# Fitting a helical minibinder to an archaeal PadR protein

How does a small helix cover a greasy surface while accommodating the polar groups around it? The site here mixes leucine, methionine and tryptophan with arginine, glutamine and exposed loop backbone, so a binder has to match both shape and hydrogen-bonding needs. The target is a transcription regulator PadR N-terminal domain-containing protein from a Thorarchaeota archaeon.

Target sequence: MMPRQSHPHLHWHDGLQAIPRGMLKLLILRLLENSEMSGIDLMRLMEERTGGVWRPSPGSVYPLLAGLEHHGMIQAVRTDGRSKIYAITDKGLNVLKNVRNRQESVEQKVRVGPLFWLSLLEPEDRASAYVKLITVVISRLKESVGELTTSQRRKTVRLLRGLSEEINSIIDEMEDGSTD

Starting binder, 64 residues: MLSEEEVLEKSLEYLEEIESAKSFEEAREIILKALKFAKENEHSAAGRILFYELIYILFFLFPN

Modelled complex:
Amino acid sequence: MMPRQSHPHLHWHDGLQAIPRGMLKLLILRLLENSEMSGIDLMRLMEERTGGVWRPSPGSVYPLLAGLEHHGMIQAVRTDGRSKIYAITDKGLNVLKNVRNRQESVEQKVRVGPLFWLSLLEPEDRASAYVKLITVVISRLKESVGELTTSQRRKTVRLLRGLSEEINSIIDEMEDGSTD
Amino acid sequence: MLSEEEVLEKSLEYLEEIESAKSFEEAREIILKALKFAKENEHSAAGRILFYELIYILFFLFPN
Repeated sequence: MMPRQSHPHLHWHDGLQAIPRGMLKLLILRLLENSEMSGIDLMRLMEERTGGVWRPSPGSVYPLLAGLEHHGMIQAVRTDGRSKIYAITDKGLNVLKNVRNRQESVEQKVRVGPLFWLSLLEPEDRASAYVKLITVVISRLKESVGELTTSQRRKTVRLLRGLSEEINSIIDEMEDGSTD
Repeated sequence: MLSEEEVLEKSLEYLEEIESAKSFEEAREIILKALKFAKENEHSAAGRILFYELIYILFFLFPN
């Protein structure tokens, strides 16, 4: 069994190699969903679909392929010269199905999609990004409040008061955790 | 060089433009421009977040 990623999966420090390992694993499964491919095919397709902007390195891709194969999410179905040709398994398909099930609504996908990717950042980057995202969402809320009915306004006020209490709780916890 | 806030604001503009696109082809063209922007700002957490969101849209929401 390949070691689970007990290390941080997410290192944002280098250019083309900076995407999260968890995301790259999901992308590999996605590309194999309806096609059999080698590691080279996968890297070429990622480069082609991004208009040449991005091509992951062999050092990023091949360890993930080995891990996915070890855990039964993909399997080698043939060898073409020195390259293994992989196909996704039912276990791998179930991983993709679970990702899709978590993001069922268009509105939820928009709000949750960024949160999913933010969860892959290092903690210091993640906290700052969360706060900035909240700020933008609040700005959009301000633009929409004038269209609310009296009933919708009451409900929104109640939700905002609850949110304010949660924000204060976070602040209190962070200040209590601080020591000289 | 763009500030982290400027990168975040532009990133959200791209995502809104993509959401408003009327076809996969129109959305793809915007995504490719936004990918170039995200790559140029990969030192920024917001730029890396945009990159990941664009990869998600391009590979998971578009047809294979």

In the starting model, the binder's third helix lies across the hydrophobic surface, its second meets the target loop carrying Thr50 and Val53, and its first reaches target Lys132, Val136 and Arg140. All structures and effects of sequence changes here come from computational prediction, not measurement. Each variant applies one or more swaps to the incumbent, the best design so far.

## 1. p.Leu12Phe, p.Arg48Tyr and p.Phe59Gly

Modelling these three swaps suggests far poorer binding, so the starting design stays. Beforehand, binder Leu12 rests on target Val136, binder Arg48 has no steady partner, and binder Phe59 nestles among target Leu27, Leu31, Met46, Arg49 and Thr50. The variant cannot be placed reliably. Glycine removes that packing and tends to destabilize helices, making it the likeliest culprit, though it is not tested alone.

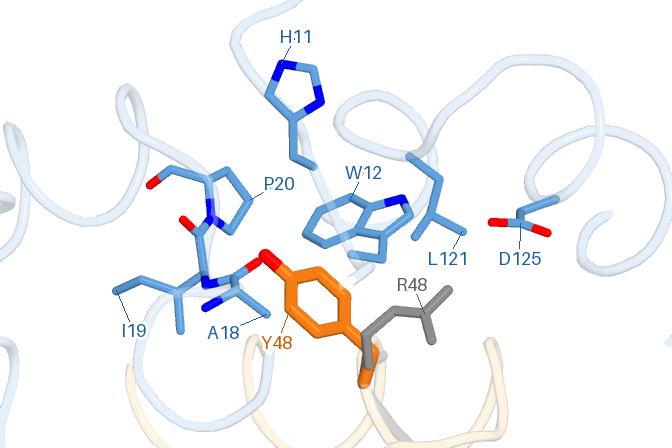
p.Arg48Tyr laid onto the earlier pose, with the old side chain gray, the new one orange, and target residues including Trp12, Ile19 and Asp125 blue. The close-ups each come from a single predicted structure, whose polar contacts are dashed; the description keeps to bonds found in a majority of the models.

## 2. p.Glu5Asn

For p.Glu5Asn, predicted binding is on par with the incumbent, which stays. Binder Glu5, in helix 1, only grazes target Lys132, and asparagine finds no lasting contact. A hydrogen bond from binder Glu53 to target Trp117 also disappears at no evident cost.

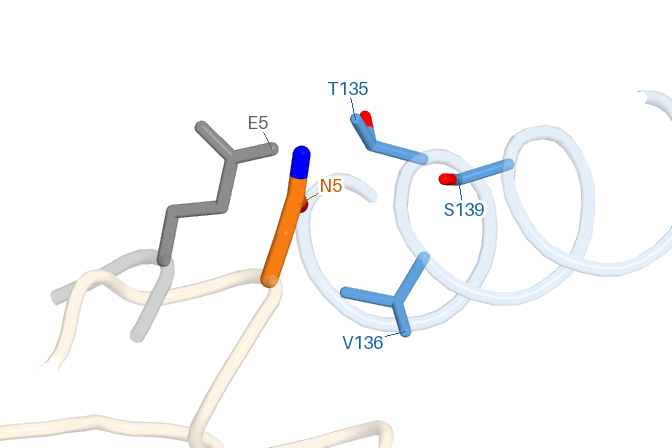
p.Glu5Asn near target Thr135, Val136 and Ser139.

## 3. p.Phe59Ile

With p.Phe59Ile, the design is expected to bind better and becomes the incumbent. This helix 3 position keeps target Leu27, Leu31 and Met46, gives up Arg49 and Thr50, and picks up Trp54. Its backbone hydrogen bond to target Arg30 passes to binder Phe60. Meanwhile, binder Ile55 reaches target Thr50, and binder Glu19 forms a salt bridge with target Arg111. A compact, branched hydrophobe may let the helix seat more comfortably than a broad ring does.

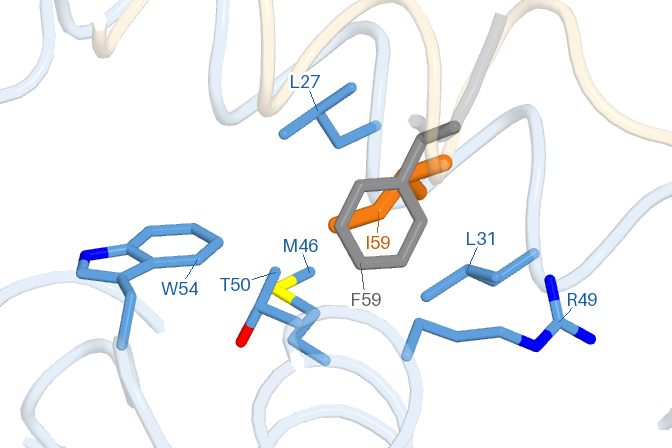
p.Phe59Ile among target Leu27, Leu31, Met46 and Trp54.

## 4. p.Glu42Ala, p.Tyr52Asn, p.Glu53Gln and p.Phe60Met

Modelling this quartet suggests better binding, and all four swaps carry forward. In a binder loop, Ala42 drops the glutamate's contact with target Leu16. In helix 3, Asn52 only brushes target Ile19, Pro20 and Met23, where tyrosine packed, and binder Gln53 leaves target Val112 and Trp117. Binder Met60 keeps target Leu26 and Arg30 while trading Leu96 and Val99 for Leu27.

Flexible methionine may fit this patch better than phenylalanine, and a neutral residue at 53 may be easier to bury. No single swap can take the credit.

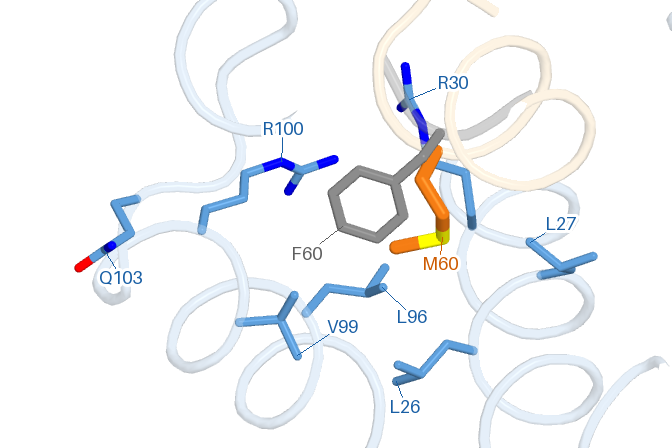
p.Phe60Met beside target Leu26, Leu27, Arg30, Leu96 and Val99.

## 5. p.Glu19Ala

The computed binding result for p.Glu19Ala is a tie, and the swap is dropped. This helix 1 position exchanges target Arg111 for packing against Leu115 and a backbone hydrogen bond to Ser119. The pose shifts, perhaps into a comparably good arrangement.

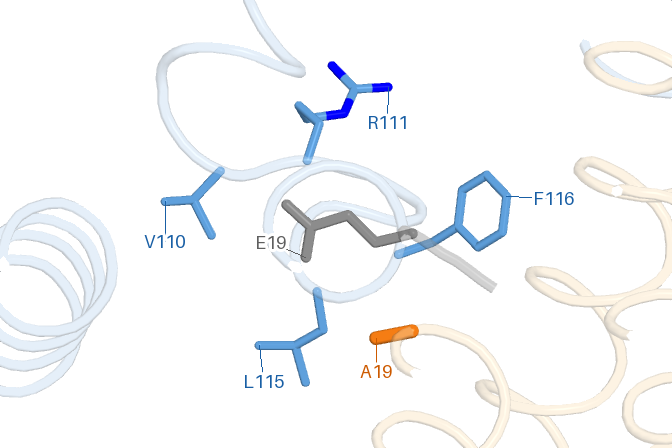
p.Glu19Ala with target Val110, Arg111, Leu115 and Phe116.

## 6. p.Tyr56Trp

With p.Tyr56Trp, the design is predicted to bind about as well as the incumbent, so tyrosine remains. In helix 3, Tyr56 leans on target Met23, while the larger indole also reaches target Leu26, Val99, Gln103 and Trp117. The contacts do not explain why this extra coverage earns nothing.

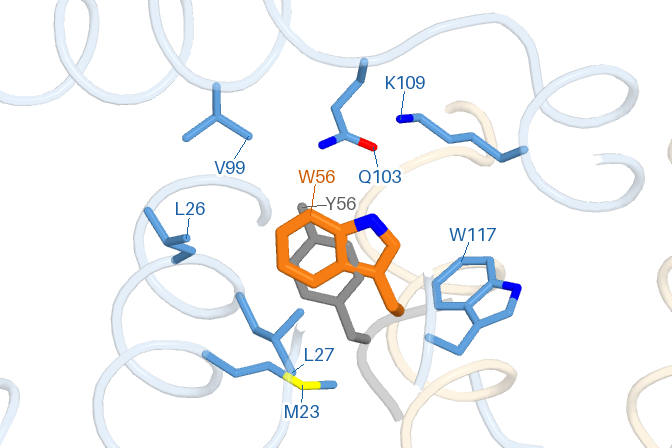
p.Tyr56Trp among target Met23, Leu26, Val99, Gln103 and Trp117.

## 7. p.Asn52Tyr, p.Ile59Phe, p.Met60Phe and p.Leu61Val

Modelling these helix 3 swaps points to much weaker binding, and none is kept. Binder Tyr52 settles against target Ile19 and Pro20, binder Phe59 regains target Arg49 and Thr50, and binder Phe60 keeps methionine's packing partners. Position 61 has no steady contact either way.

However, binder residues 60 and 64 lose hydrogen bonds with target Arg30, and binder Ile55 loses target Thr50. The restored rings may gain their contacts at their neighbors' expense.

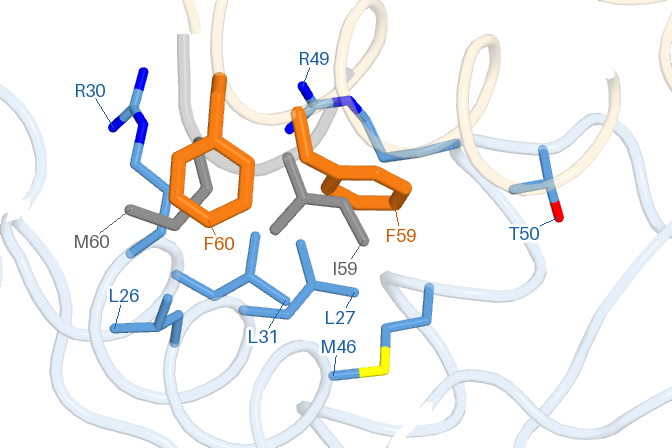
p.Ile59Phe and p.Met60Phe against target Leu27, Arg30, Met46 and Thr50.

## 8. p.Leu58Tyr

For p.Leu58Tyr, the prediction is a large loss of binding, so the incumbent holds. Binder Leu58, in helix 3, sits against target Thr50, and with tyrosine no trustworthy pose emerges. This lone swap suggests that the spot has little room for a long, hydroxyl-tipped ring.

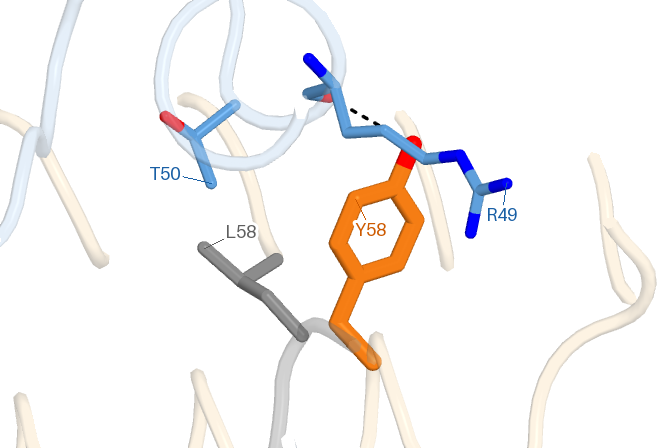
p.Leu58Tyr next to target Arg49 and Thr50.

## 9. p.Ile59Phe, p.Met60Phe and p.Asn64Asp

With these three swaps, expected binding falls far below the incumbent's, and they are discarded. The rings pack as in variant 7. At the binder's tail, Asn64 hydrogen-bonds to target Arg49 and the Arg30 backbone, whereas aspartate merely skims Arg49.

The pose shifts, and binder residues 60 and 62 lose their backbone bonds to target Arg30. New contacts with target Gln103 and Phe116 apparently fail to compensate. The phenylalanine pair shared with variant 7 is the natural suspect, although other swaps accompany it both times.

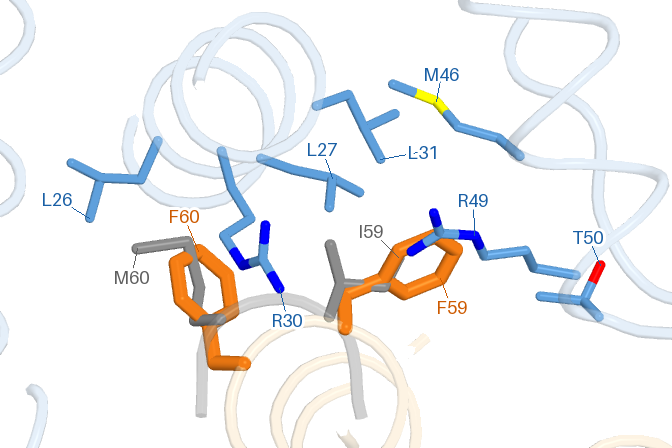
p.Ile59Phe and p.Met60Phe with target Leu26, Arg30, Leu31 and Arg49.

## 10. p.Ile49Gln

Modelling p.Ile49Gln suggests essentially unchanged binding, and the incumbent stays. Early in helix 3, isoleucine touches target Trp117, while polar glutamine has no stable partner. That hydrophobic contact appears dispensable.

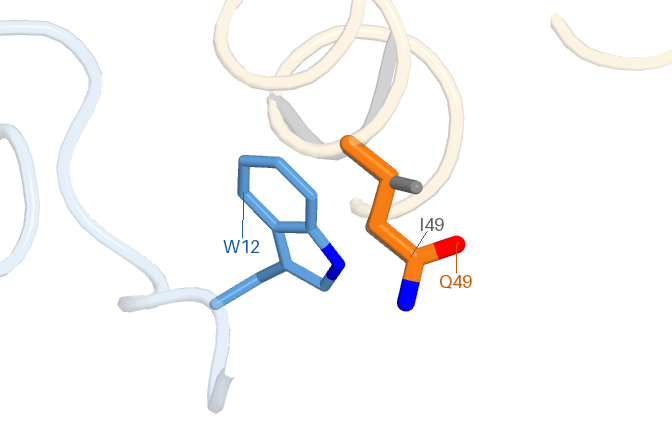
p.Ile49Gln near target Trp12, with the old binder laid onto the new pose.

## 11. p.Glu16Gln

Predicted binding for p.Glu16Gln is level with the incumbent, so glutamate remains. This helix 1 residue starts out salt-bridged to target Arg140 but by now hardly reaches it, which may be why losing the charge and contact costs little. Elsewhere, binder Tyr56 gains a hydrogen bond to target Gln103, and binder Ile55 leaves target Ile19.

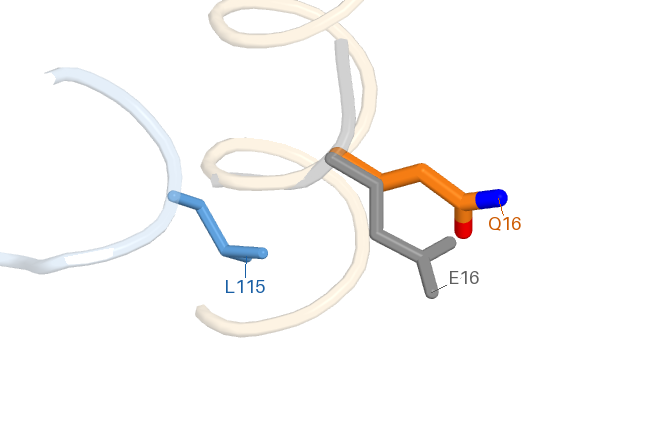
p.Glu16Gln near target Leu115, with the old binder superimposed on the new pose.

## 12. p.Leu35Val

With p.Leu35Val, the design is expected to bind less well and is set aside. From helix 2, leucine spans target Thr50 and Val53, but valine reaches only Val53. The shorter side chain probably leaves this loop less well covered, and valine's lower helix propensity may add to the cost.

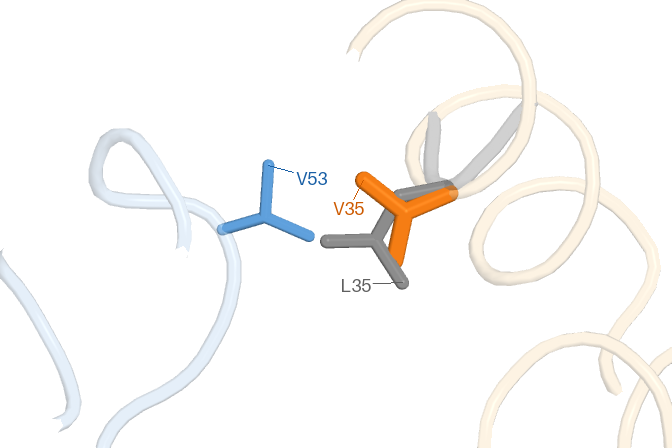
p.Leu35Val beside target Val53, with the old binder laid onto the new pose.

## 13. p.Ile18Gly, p.Arg48Thr, p.Ile57Val and p.Leu58Trp

Modelling this set suggests far poorer binding, with no dependable pose, and the incumbent stands. Beforehand, binder Ile18 and Arg48 lack steady target contacts, binder Ile57 grazes target Val110, and binder Leu58 meets target Thr50. Another bulky ring at 58 echoes variant 8, though glycine in helix 1 could also weaken the binder's fold.

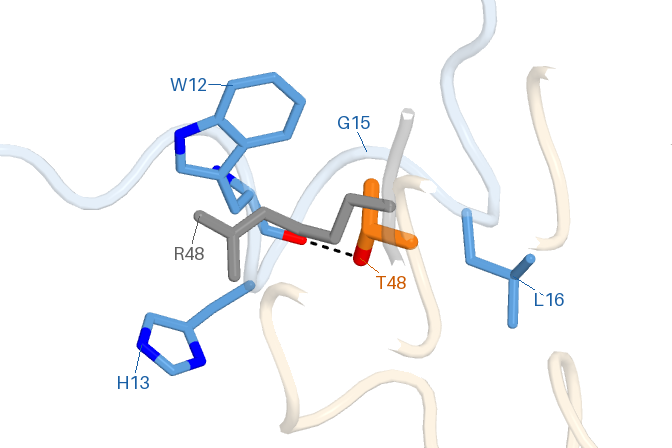
p.Arg48Thr with target Trp12, His13, Gly15 and Leu16.

## 14. p.Glu16His

For p.Glu16His, computed binding roughly matches the incumbent, which is retained. Histidine gives up the faint contact with target Arg140, the pose shifts, and binder Tyr56 again hydrogen-bonds to target Gln103. As in variant 11, binder position 16 looks tolerant.

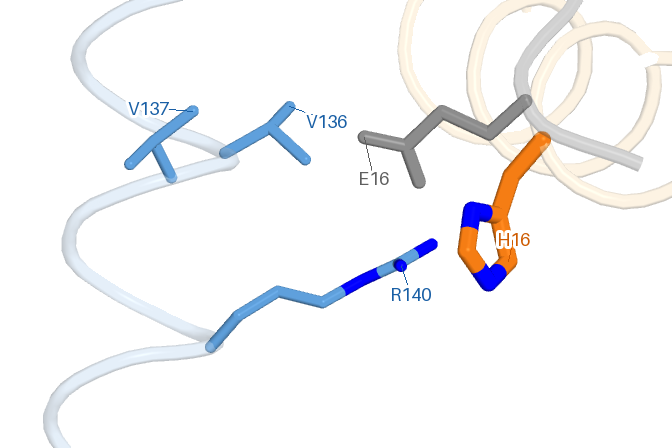
p.Glu16His near target Val136, Val137 and Arg140.

## 15. p.Ile31Ala, p.Leu32Val and p.Ile49Gln

With these three swaps, predicted binding rises above the incumbent's, and all are kept. In helix 2, position 31 has no steady target contact before or after, while Val32 keeps target Gly51 and releases Thr50. Binder Gln49 again lets go of target Trp117. Binder Ile59 gains target Thr50, although binder Arg28 and Ile55 lose contacts with target Arg49 and Ile19, respectively.

Because p.Ile49Gln alone is neutral, the smaller helix 2 residues probably contribute, perhaps by letting helix 3 settle differently.

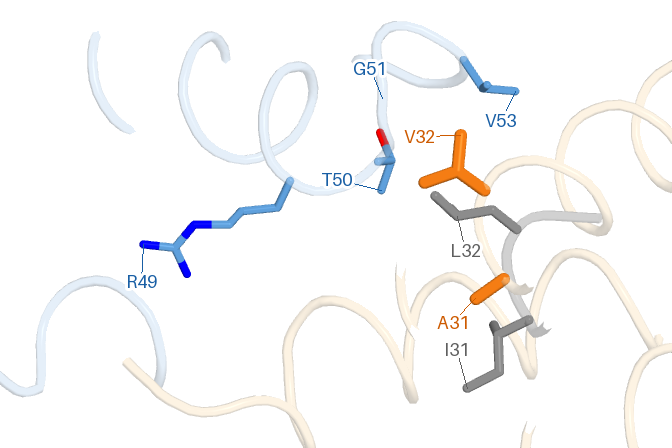
p.Leu32Val and p.Ile31Ala by target Arg49, Thr50, Gly51 and Val53.

## The resulting design

Variant 15 is the overall best, predicted to bind far better than the start. It combines the swaps from variants 3, 4 and 15.

Final sequence: MLSEEEVLEKSLEYLEEIESAKSFEEAREIAVKALKFAKENAHSAAGRQLFNQLIYILIMLFPN

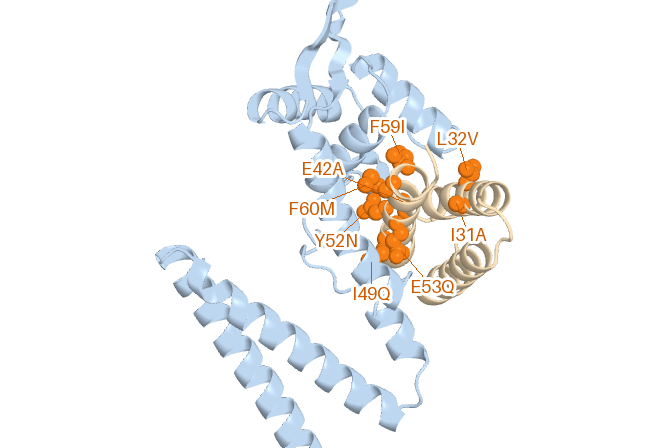
The final complex, with the target pale blue, the binder pale orange, and side chains that differ from the start as orange spheres.

## What this target wants

The predictions favor a hydrophobic face on helix 3 with carefully sized side chains. Binder position 59 does best, among the residues tried, with isoleucine against target Leu27, Leu31, Met46 and Thr50. Methionine at 60 appears to suit target Leu26 and Leu27, though that evidence comes from combined swaps. Leucine is favored at binder positions 35 and 58, both against target Thr50.

In the final model, binder Phe51 and Ile55 cover target Ile19, Met23 and Trp54, but neither is varied. Binder Tyr56 hydrogen-bonds to target Gln103, and tryptophan there fares about equally. The backbone of binder residues 59, 60 and 62 engages target Arg30.

The predictions argue against large aromatics at binder position 58, paired phenylalanines at 59 and 60, valine at 35 and, less certainly, glycine within the helices. Binder positions 5, 16, 19 and 49 tolerate the swaps tried. Overall, they favor side chains that fit alongside their neighbors over those that simply touch more of the target.